# Redesigning an antibody against an Ilumatobacter ABM domain

The target is an ABM domain-containing protein from Ilumatobacter: MTLMLAHEDYVQRGRRNYGQIMLIVAGSIITESGGREPFFNAVQPMVSATREEPGCHEYAFTPDPTDDNRVLLYELWEDQAALDRHFSSAHMADWQEKRKCLAIARASIKKYTISSVADLG

The starting antibody Fv, with its heavy (H:) and light (L:) chains each numbered sequentially: VH: QVQLVQSGAEVKKPGSSVKVSCKASGGSSRDYTISWVRQAPGQGLEWMGGIILYYGIANYAQKFQGRVTITADESTSTAYMELSSLRSEDTAVYYCARTSDDDDGTPYFQVWGQGTMVTVSS VL: QSVLTQPPSVSGAPGQRVTISCTGGNSNSVRDEGFHWYQQLPGAAPKLLIYGNDKRASGVPDRFSGSQSGTSASLAITGLQADDEADYYCQSDNDRTASRFFGGGTQLTVL

Predicted complex (target, then binder):
């Protein structure tokens, strides 16, 4: 007859858990008039490579449907070390060269340290 | 601890340009901004613009749009502010400033350079 | 554009409490991150005191405190000391224009 077994105590890698500080990087980038389509064309290889990085849980640049010059940015990172590796990656270096030719007017981007998560669906 | 060291004082003629450097040393995090703030003699602080270092995107105060250029060289940890078409009203101390390097969320200008005096005289 | 209005000067005696106000204009929105405060001693670069309305920067003693109500913010200094004599600036931000702006500054005199 099997008695109650010992509790499982392993933590799944990449899952949000207590004691691990996950990060959101989010905000917007404003292009000059007509600059949004070239921005999306140039950024796609970097986005594809970034989504393959260990510790990248979300990485998205999307158009604002009500402002033709506005790009919305949303990133979810496992920790600061993952974000630092991203900034040192070859695909980020390639994108920073491509970015110099884009008509970017300004940006407002913040890093948020997640203190809690509630599942809404 | 992060320190910001700026280039030395400059005397310029009206109509010329000035380029001030700001070198960061110490610190480990690379996801920060560097801002430029000026202060004319006897007057208050005025934000000119800043650069989001790893995205390479500069933001400018409307007043300086078209006259100021902010860049960075990540290989030397140095930011630059260039102000063109100088006028006597541009005589000021120019500061660079950045967020703290720690993770506690001190998100504003905690680290300041020593300031660079730029004098524009005819 | 946001306009931040501060009194040009305030004064207090050693040991007393002073407050410095910062009022945002109603023509611009104040960022969700609130108001920030800097001290500038004579001849020195500014120093961050308070961020996010009421959070003290590292190393700032708890006799400095901040608060916010509506479009206004306040810096309070208790136990006033002679070396608190300085200029004090509030600051806020505008995310949509990616702009930052300072108040005009308040000169604190310790009598």
């Amino acid at each position: 007859m099997t008695l109650m077994l010992a509790h499982e105590d392993y933590v799944q890698r990449g899952r949000r858990n207590y004691g691990q500080i996950m990060l959101i990087v989010a905000g917007s980038i404003i292009t000059e008039s007509g600059g949004r389509e070239p921005f999306f064309n140039a950024v796609q290889p970097m986005v594809s490579a970034t989504r393959e990085e260990p510790g990248c849980h979300e990485y998205a640049f999307t158009p604002d449907p009500t402002d033709d010059n506005r790009v919305l940015l949303y990133e979810l990172w496992e920790d600061q070390a993952a974000l630092d590796r991203h900034f040192s990656s070859a695909h980020m270096a390639d994108w920073q060269e491509k970015r110099k030719c884009l008509a970017i007017a300004r940006a407002s981007i913040k890093k948020y340290t997640i203190s809690s998560v509630a599942d809404l669906g | 601890q992060v320190q910001l060291v700026q280039s030395g004082a400059e005397v310029k003629k009206p109509g010329s340009s000035v380029k001030v450097s700001c070198k960061a040393s110490g610190g480990s995090s690379r996801d920060y901004t560097i801002s430029w703030v000026r202060q004319a003699p006897g007057q208050g602080l005025e934000w000119m613009g800043g650069i989001i270092l790893y995205y390479g995107i500069a933001n400018y105060a409307q007043k300086f749009q078209g006259r100021v250029t902010i860049t960075a060289d990540e290989s030397t940890s140095t930011a630059y502010m260039e102000l063109s078409s100088l006028r006597s009203e541009d005589t000021a101390v120019y500061y660079c400033a950045r967020t703290s390097d720690d993770d506690d969320g001190t998100p504003y200008f905690q680290v300041w350079g020593q300031g660079t005096m730029v004098t524009v005289s005819s | 554009q946001s306009v931040l209005t501060q009194p040009p000067s305030v004064s207090g005696a050693p040991g007393q409490r002073v407050t410095i106000s910062c009022t945002g204009g109603n023509s611009n929105s104040v960022r969700d991150e609130g108001f920030h405060w800097y001290q500038q001693l004579p001849g020195a670069a500014p120093k961050l005191l308070i961020y996010g309305n009421d959070k003290r920067a590292s190393g700032v003693p708890d006799r400095f405190s901040g608060s916010q109500s509506g479009t206004s913010a306040s810096l309070a200094i208790t136990g006033l000391q002679a070396d608190d004599e300085a200029d004090y600036y509030c600051q806020s931000d505008n995310d949509r224009t990616a702009s930052r702006f300072f108040g005009g500054g308040t000169q604190l005199t310790v009598l």

All structures and outcomes here are computed predictions, untested by experiment.

## Round 1

What do Y to F at position H:54 and E to D at L:33 do to the starting design, our reference?

Result: The prediction is about level, so the reference stays. In CDR-H2, H:F54 keeps the tyrosine's contact with target F87 and backbone hydrogen bond to Q96, adding L83 and H86. The shorter L:D33 still forms a salt bridge with target K110.

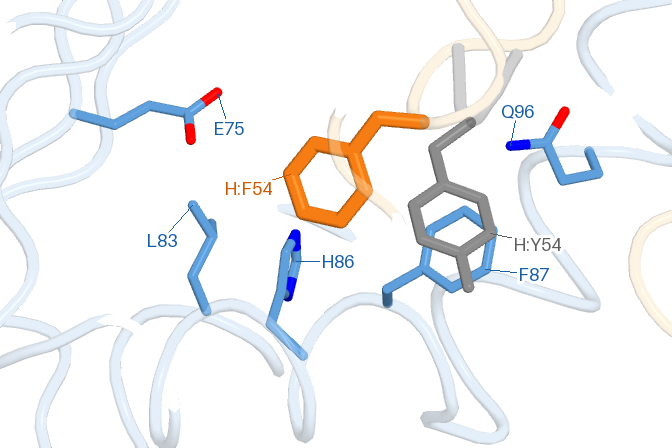
Y to F at H:54 near target L83, H86 and F87, with the old side chain gray, the new orange and target residues blue. Throughout, dashed lines are the polar contacts of just the one model drawn; the text goes by what most predictions agree on, which may be fewer bonds.

## Round 2

What about I to L at H:52, Y to M at H:54, Y to L at H:55 and D to Y at L:95?

Result: The variant comes out far behind, with no reliable placement on the target. Previously, H:I52 touched target A107 and I109, both tyrosines touched F87, and L:D95 paired with K110. Removing the rings and the charge together may be too much.

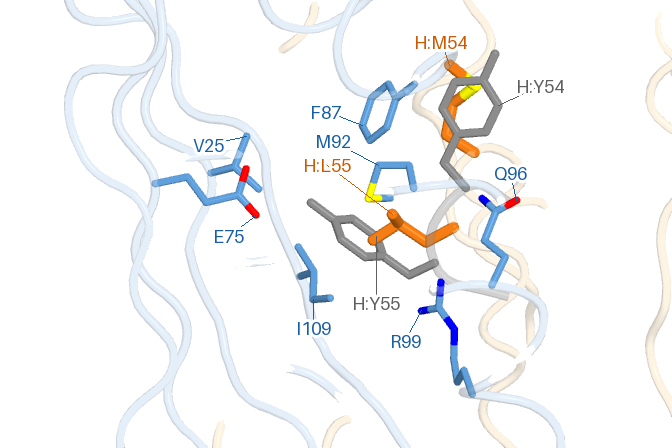
Y to L at H:55 and Y to M at H:54, with target E75, F87 and I109.

## Round 3

How do S to D at H:29, D to V at H:31, Y to W at H:54 and I to D at H:57 fare?

Result: They fall far behind, and the model cannot dock the variant convincingly. Valine cannot reproduce H:D31's hydrogen bond to target Q80 or salt bridge with K111. Aspartate also seems ill suited to H:I57's greasy surroundings, target I29, I104 and A107.

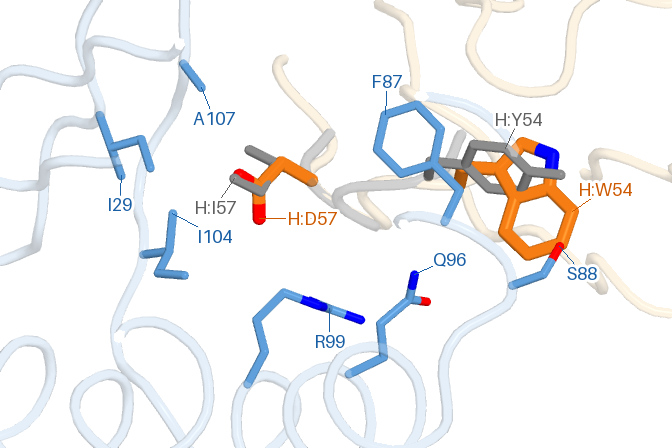
I to D at H:57 and Y to W at H:54, laid onto the earlier pose near target I29, F87 and I104.

## Round 4

What follows from G to W at H:56, N to L at H:59, E to D at L:33 and R to D at L:96?

Result: It is roughly a tie, and the reference is unchanged. The pose shifts, with H:W56 lying against target Q96 and R99. H:L59 gains I104 but loses asparagine's hydrogen bond to the A107 backbone, while L:D33 leaves K110. Gains and losses plausibly cancel.

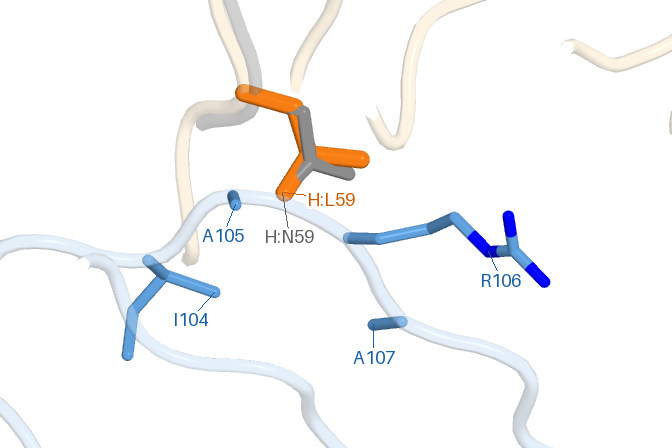
N to L at H:59 near target I104, R106 and A107, with the old binder laid onto the new pose.

## Round 5

What happens with I to L at H:34, Y to F at H:55, D to N at H:104 and Q to E at H:110?

Result: The prediction puts this far behind. Only H:55 has lasting target contacts. Phenylalanine there gives up F87 and the hydrogen bond to E75, meeting hydrophobic I29, F61 and L73 instead. That lost bond may matter, but so may the other changes.

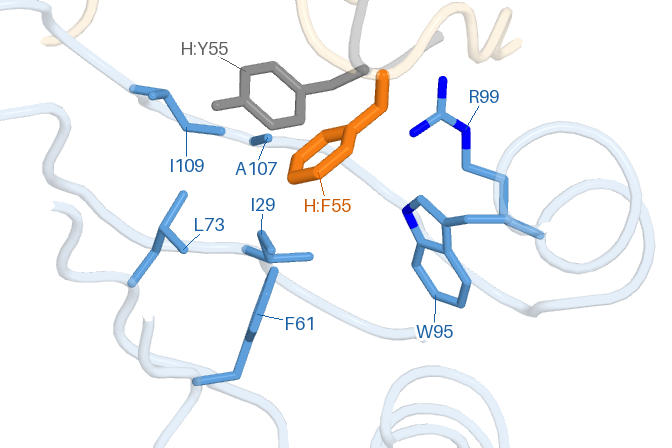
Y to F at H:55, with target I29, F61 and L73.

## Round 6

Where do Y to L at H:55, A to V at H:58 and R to E at L:31 land?

Result: They come out ahead and form the new reference. H:L55 also lacks the E75 bond, so H:55 can evidently do without a hydroxyl. It keeps target I109 and the backbone bond to R99, and adds side-chain contact and a backbone bond with W95.

H:58 still only grazes the target. Replacing L:R31 removes a positive charge near target K110, probably easing repulsion, though no change is tested alone.

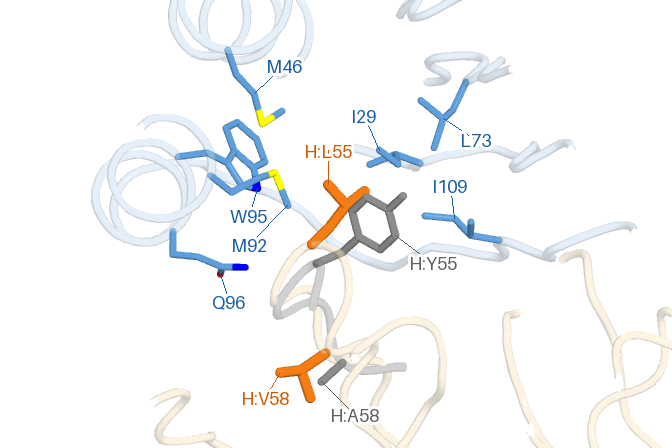
Y to L at H:55 and A to V at H:58, with target W95 and I109.

## Round 7

What do D to Q at H:101 and S to I at L:29 bring?

Result: This pair moves ahead in the prediction and is carried forward. In CDR-H3, H:Q101 rests against target K110, where the shorter aspartate made no lasting contact. Extra reach may help, but L:I29, which stays off the target, could contribute indirectly.

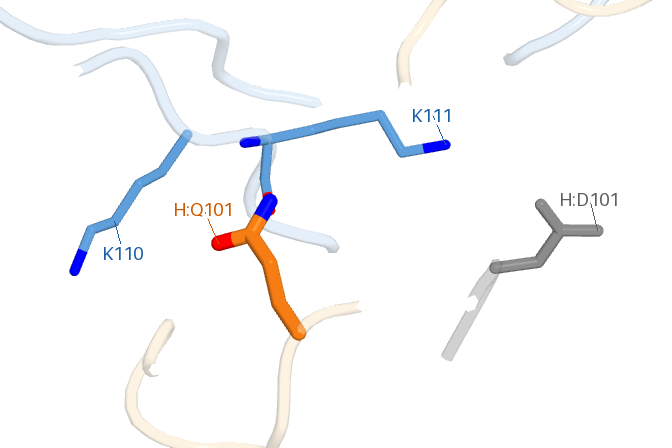
D to Q at H:101 near target K110 and K111, with the old binder laid onto the new pose.

## Round 8

How about L to V at H:53, G to N at H:56, G to E at H:105 and T to K at L:97?

Result: The variant lands far behind, its position on the target uncertain. Both glycines made backbone hydrogen bonds, H:G56 to target R99 and H:G105 to K110. Side chains might disturb these loops, although H:56 accepted tryptophan in round 4.

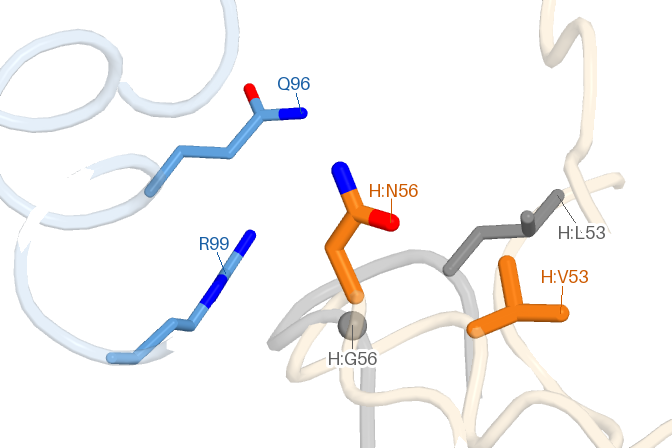
G to N at H:56 and L to V at H:53, with target Q96 and R99.

## Round 9

What comes of S to T at H:28, T to E at H:99, S to G at H:100 and T to S at H:106?

Result: The set comes out ahead, becoming the reference. Contacts do not explain why: none of the new residues steadily touches the target, and H:T106 only brushed K110 before. An effect on CDR-H3's shape is one possibility.

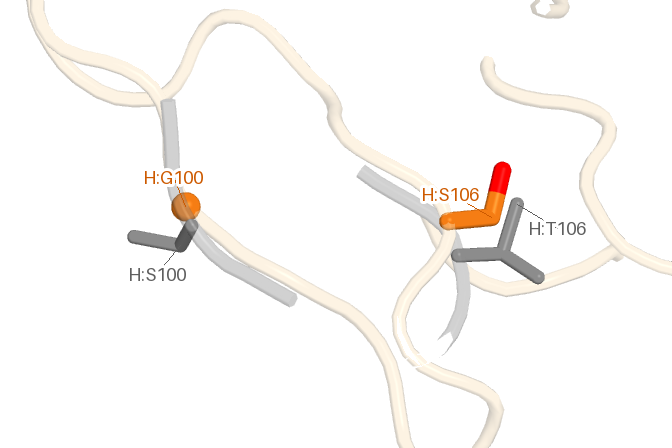
T to S at H:106 and S to G at H:100, with no target residue close enough to draw.

## Round 10

How does the reference respond to S to Y at H:29, G to W at H:56 and Q to E at H:101?

Result: The variant trails by a wide margin. H:E101 gains a hydrogen bond to target S108 and a salt bridge with K110, and H:W56 again meets Q96 and R99. But the pose shifts, breaking the H:D31 bond to Q80, the H:L53 backbone bond to Q96 and H:L55's side-chain contact with W95. The new contacts apparently fail to compensate.

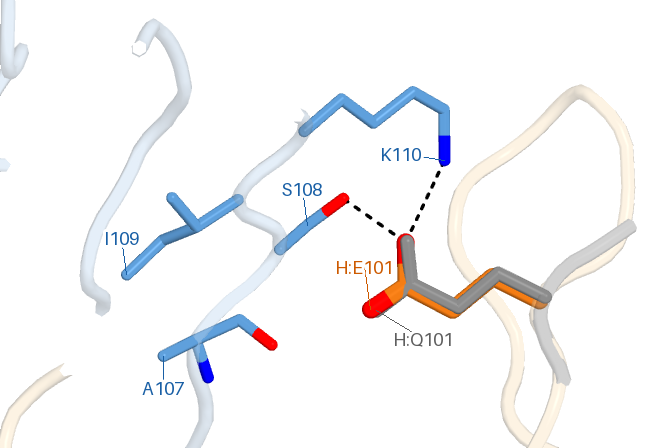
Q to E at H:101 near target S108 and K110, with the old binder laid onto the new pose.

## Round 11

What about V to A at H:58, Q to N at H:101, D to P at H:103 and S to N at H:106?

Result: These come out behind. H:A58 skims target A105 and R106 as valine did, but the shorter H:N101 loses glutamine's light touch on I109, K110 and K111. H:L55 also loses its backbone bond to R99, suggesting that the changes unsettle residues beyond their own positions.

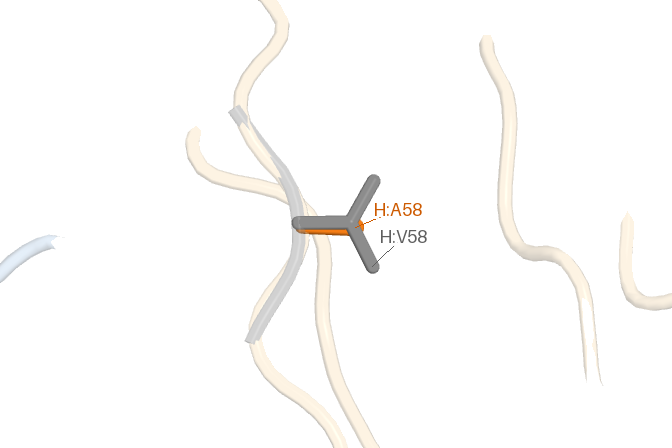
V to A at H:58, with no target residue near enough to show.

## Round 12

What happens with Y to H at H:54, L to Y at H:55 and A to Y at L:98?

Result: The prediction is about even, so the reference stands. By now, H:Y54 hydrogen-bonds to target E75 and H86 and nestles against F87 and M92. Histidine keeps only F87 of these, but H:Y55 takes over the E75 bond, suggesting that either position can supply it. L:Y98 extends from R106 to A107 and S108, while L:D95 loses its bond to S108.

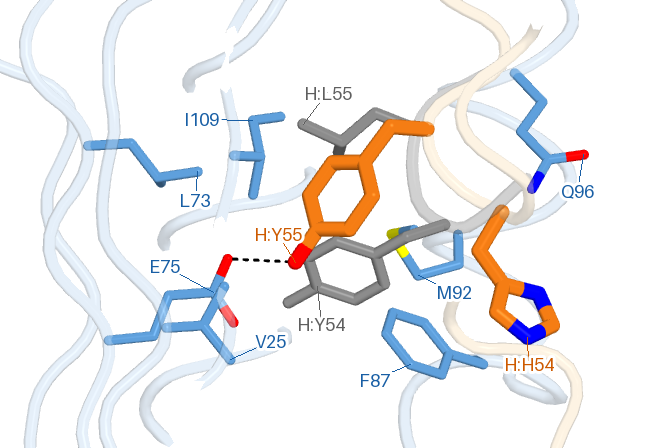
L to Y at H:55 and Y to H at H:54, with target E75, F87 and M92.

## Round 13

How do R to M at H:30 and I to Q at H:57 compare?

Result: They finish far behind, without a trustworthy docked structure. H:R30 lay against target F87, and H:I57 against I29, I104 and A107. As in round 3, a polar side chain may suit this hydrophobic patch poorly, though neither round isolates H:57.

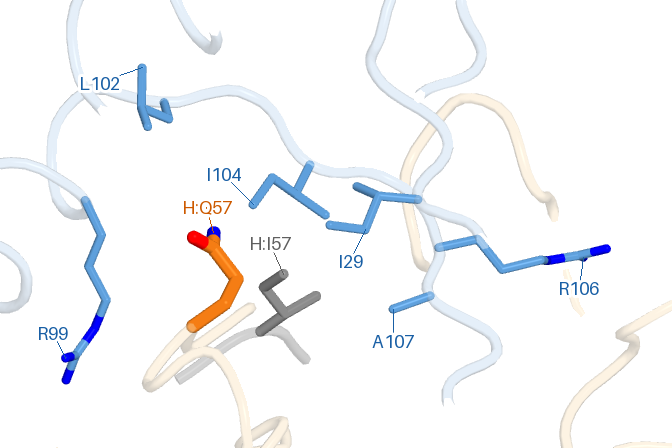
I to Q at H:57, with target I29, I104 and A107.

## Round 14

What follows from S to G at H:29, D to E at H:31 and Y to G at H:54?

Result: The prediction places this behind. H:E31 keeps target Q80 and K111 and adds L83 and F87, but brings its negative charge close to D84. H:G54 makes only a backbone bond to Q96, abandoning E75, H86, F87 and M92. Repulsion and the missing ring probably outweigh H:Q101's new bonds to the target backbone.

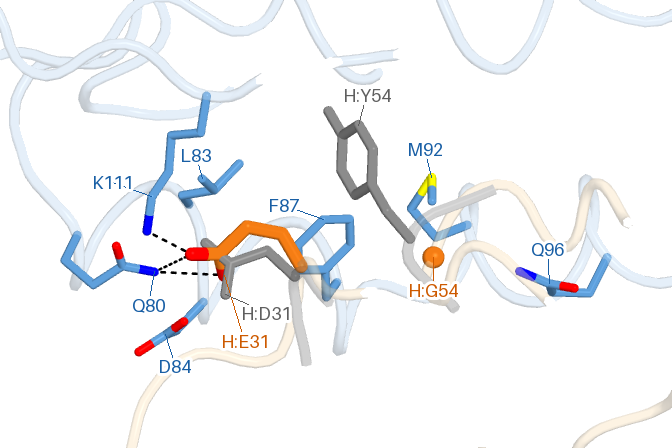
D to E at H:31 and Y to G at H:54, with target D84, F87 and K111.

## Round 15

Where do S to D at H:29, L to I at H:53, G to E at H:105 and R to Y at L:96 land?

Result: They come out far behind. H:I53 and H:E105 lose the backbone bonds to target Q96 and K110, which may explain the drop, while L:Y96 keeps the one to R106. H:D29 loses serine's faint contact with Q80 and D84, perhaps repelled by the latter.

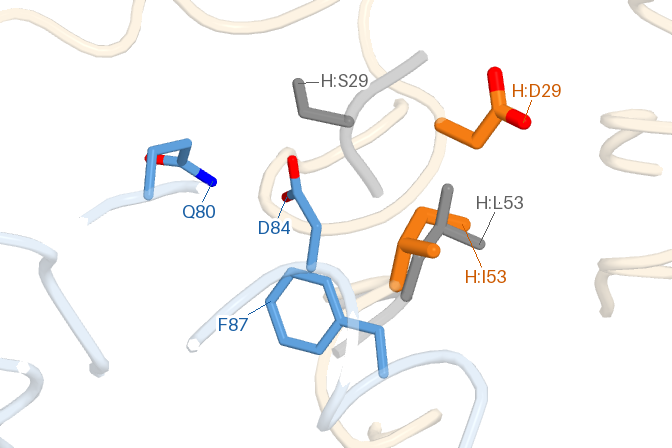
S to D at H:29 and L to I at H:53, with target Q80, D84 and F87.

## What this target wants

The best design combines rounds 6, 7 and 9, and comes out far ahead of the start with a confidently predicted interface: VH: QVQLVQSGAEVKKPGSSVKVSCKASGGTSRDYTISWVRQAPGQGLEWMGGIILYLGIVNYAQKFQGRVTITADESTSTAYMELSSLRSEDTAVYYCAREGQDDDGSPYFQVWGQGTMVTVSS VL: QSVLTQPPSVSGAPGQRVTISCTGGNSNIVEDEGFHWYQQLPGAAPKLLIYGNDKRASGVPDRFSGSQSGTSASLAITGLQADDEADYYCQSDNDRTASRFFGGGTQLTVL

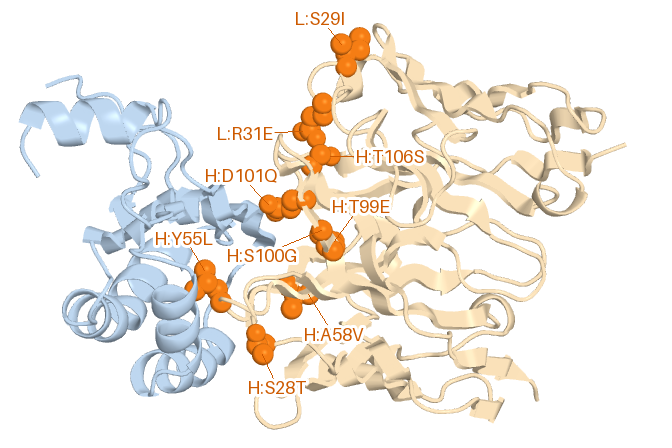
The final complex, with the target pale blue, the binder pale orange and side chains that differ from the start as orange spheres.

The predictions favor an interface centered on CDR-H2. It has an aromatic ring at H:54 against target F87, a tyrosine at H:54 or H:55 reaching E75, and, in the best design, H:L55 against W95. Hydrophobic H:I52 and H:I57 cover A107, with H:I57 also meeting I29 and I104. Backbone bonds tie H:L53, H:L55 and H:G56 to the helix bearing W95, Q96 and R99.

Around this core, they favor short acids at H:31 and L:95 for target K111 and K110, and glutamine at H:101. Along the neighboring target strand, H:N59, L:R96 and H:G105 bond to A107, R106 and K110, respectively.

They disfavor polar residues at H:57, glycine at H:54, glutamate at H:105, and probably positive charge near K110 or negative charge near D84. Since every round combines changes, these preferences remain inferences.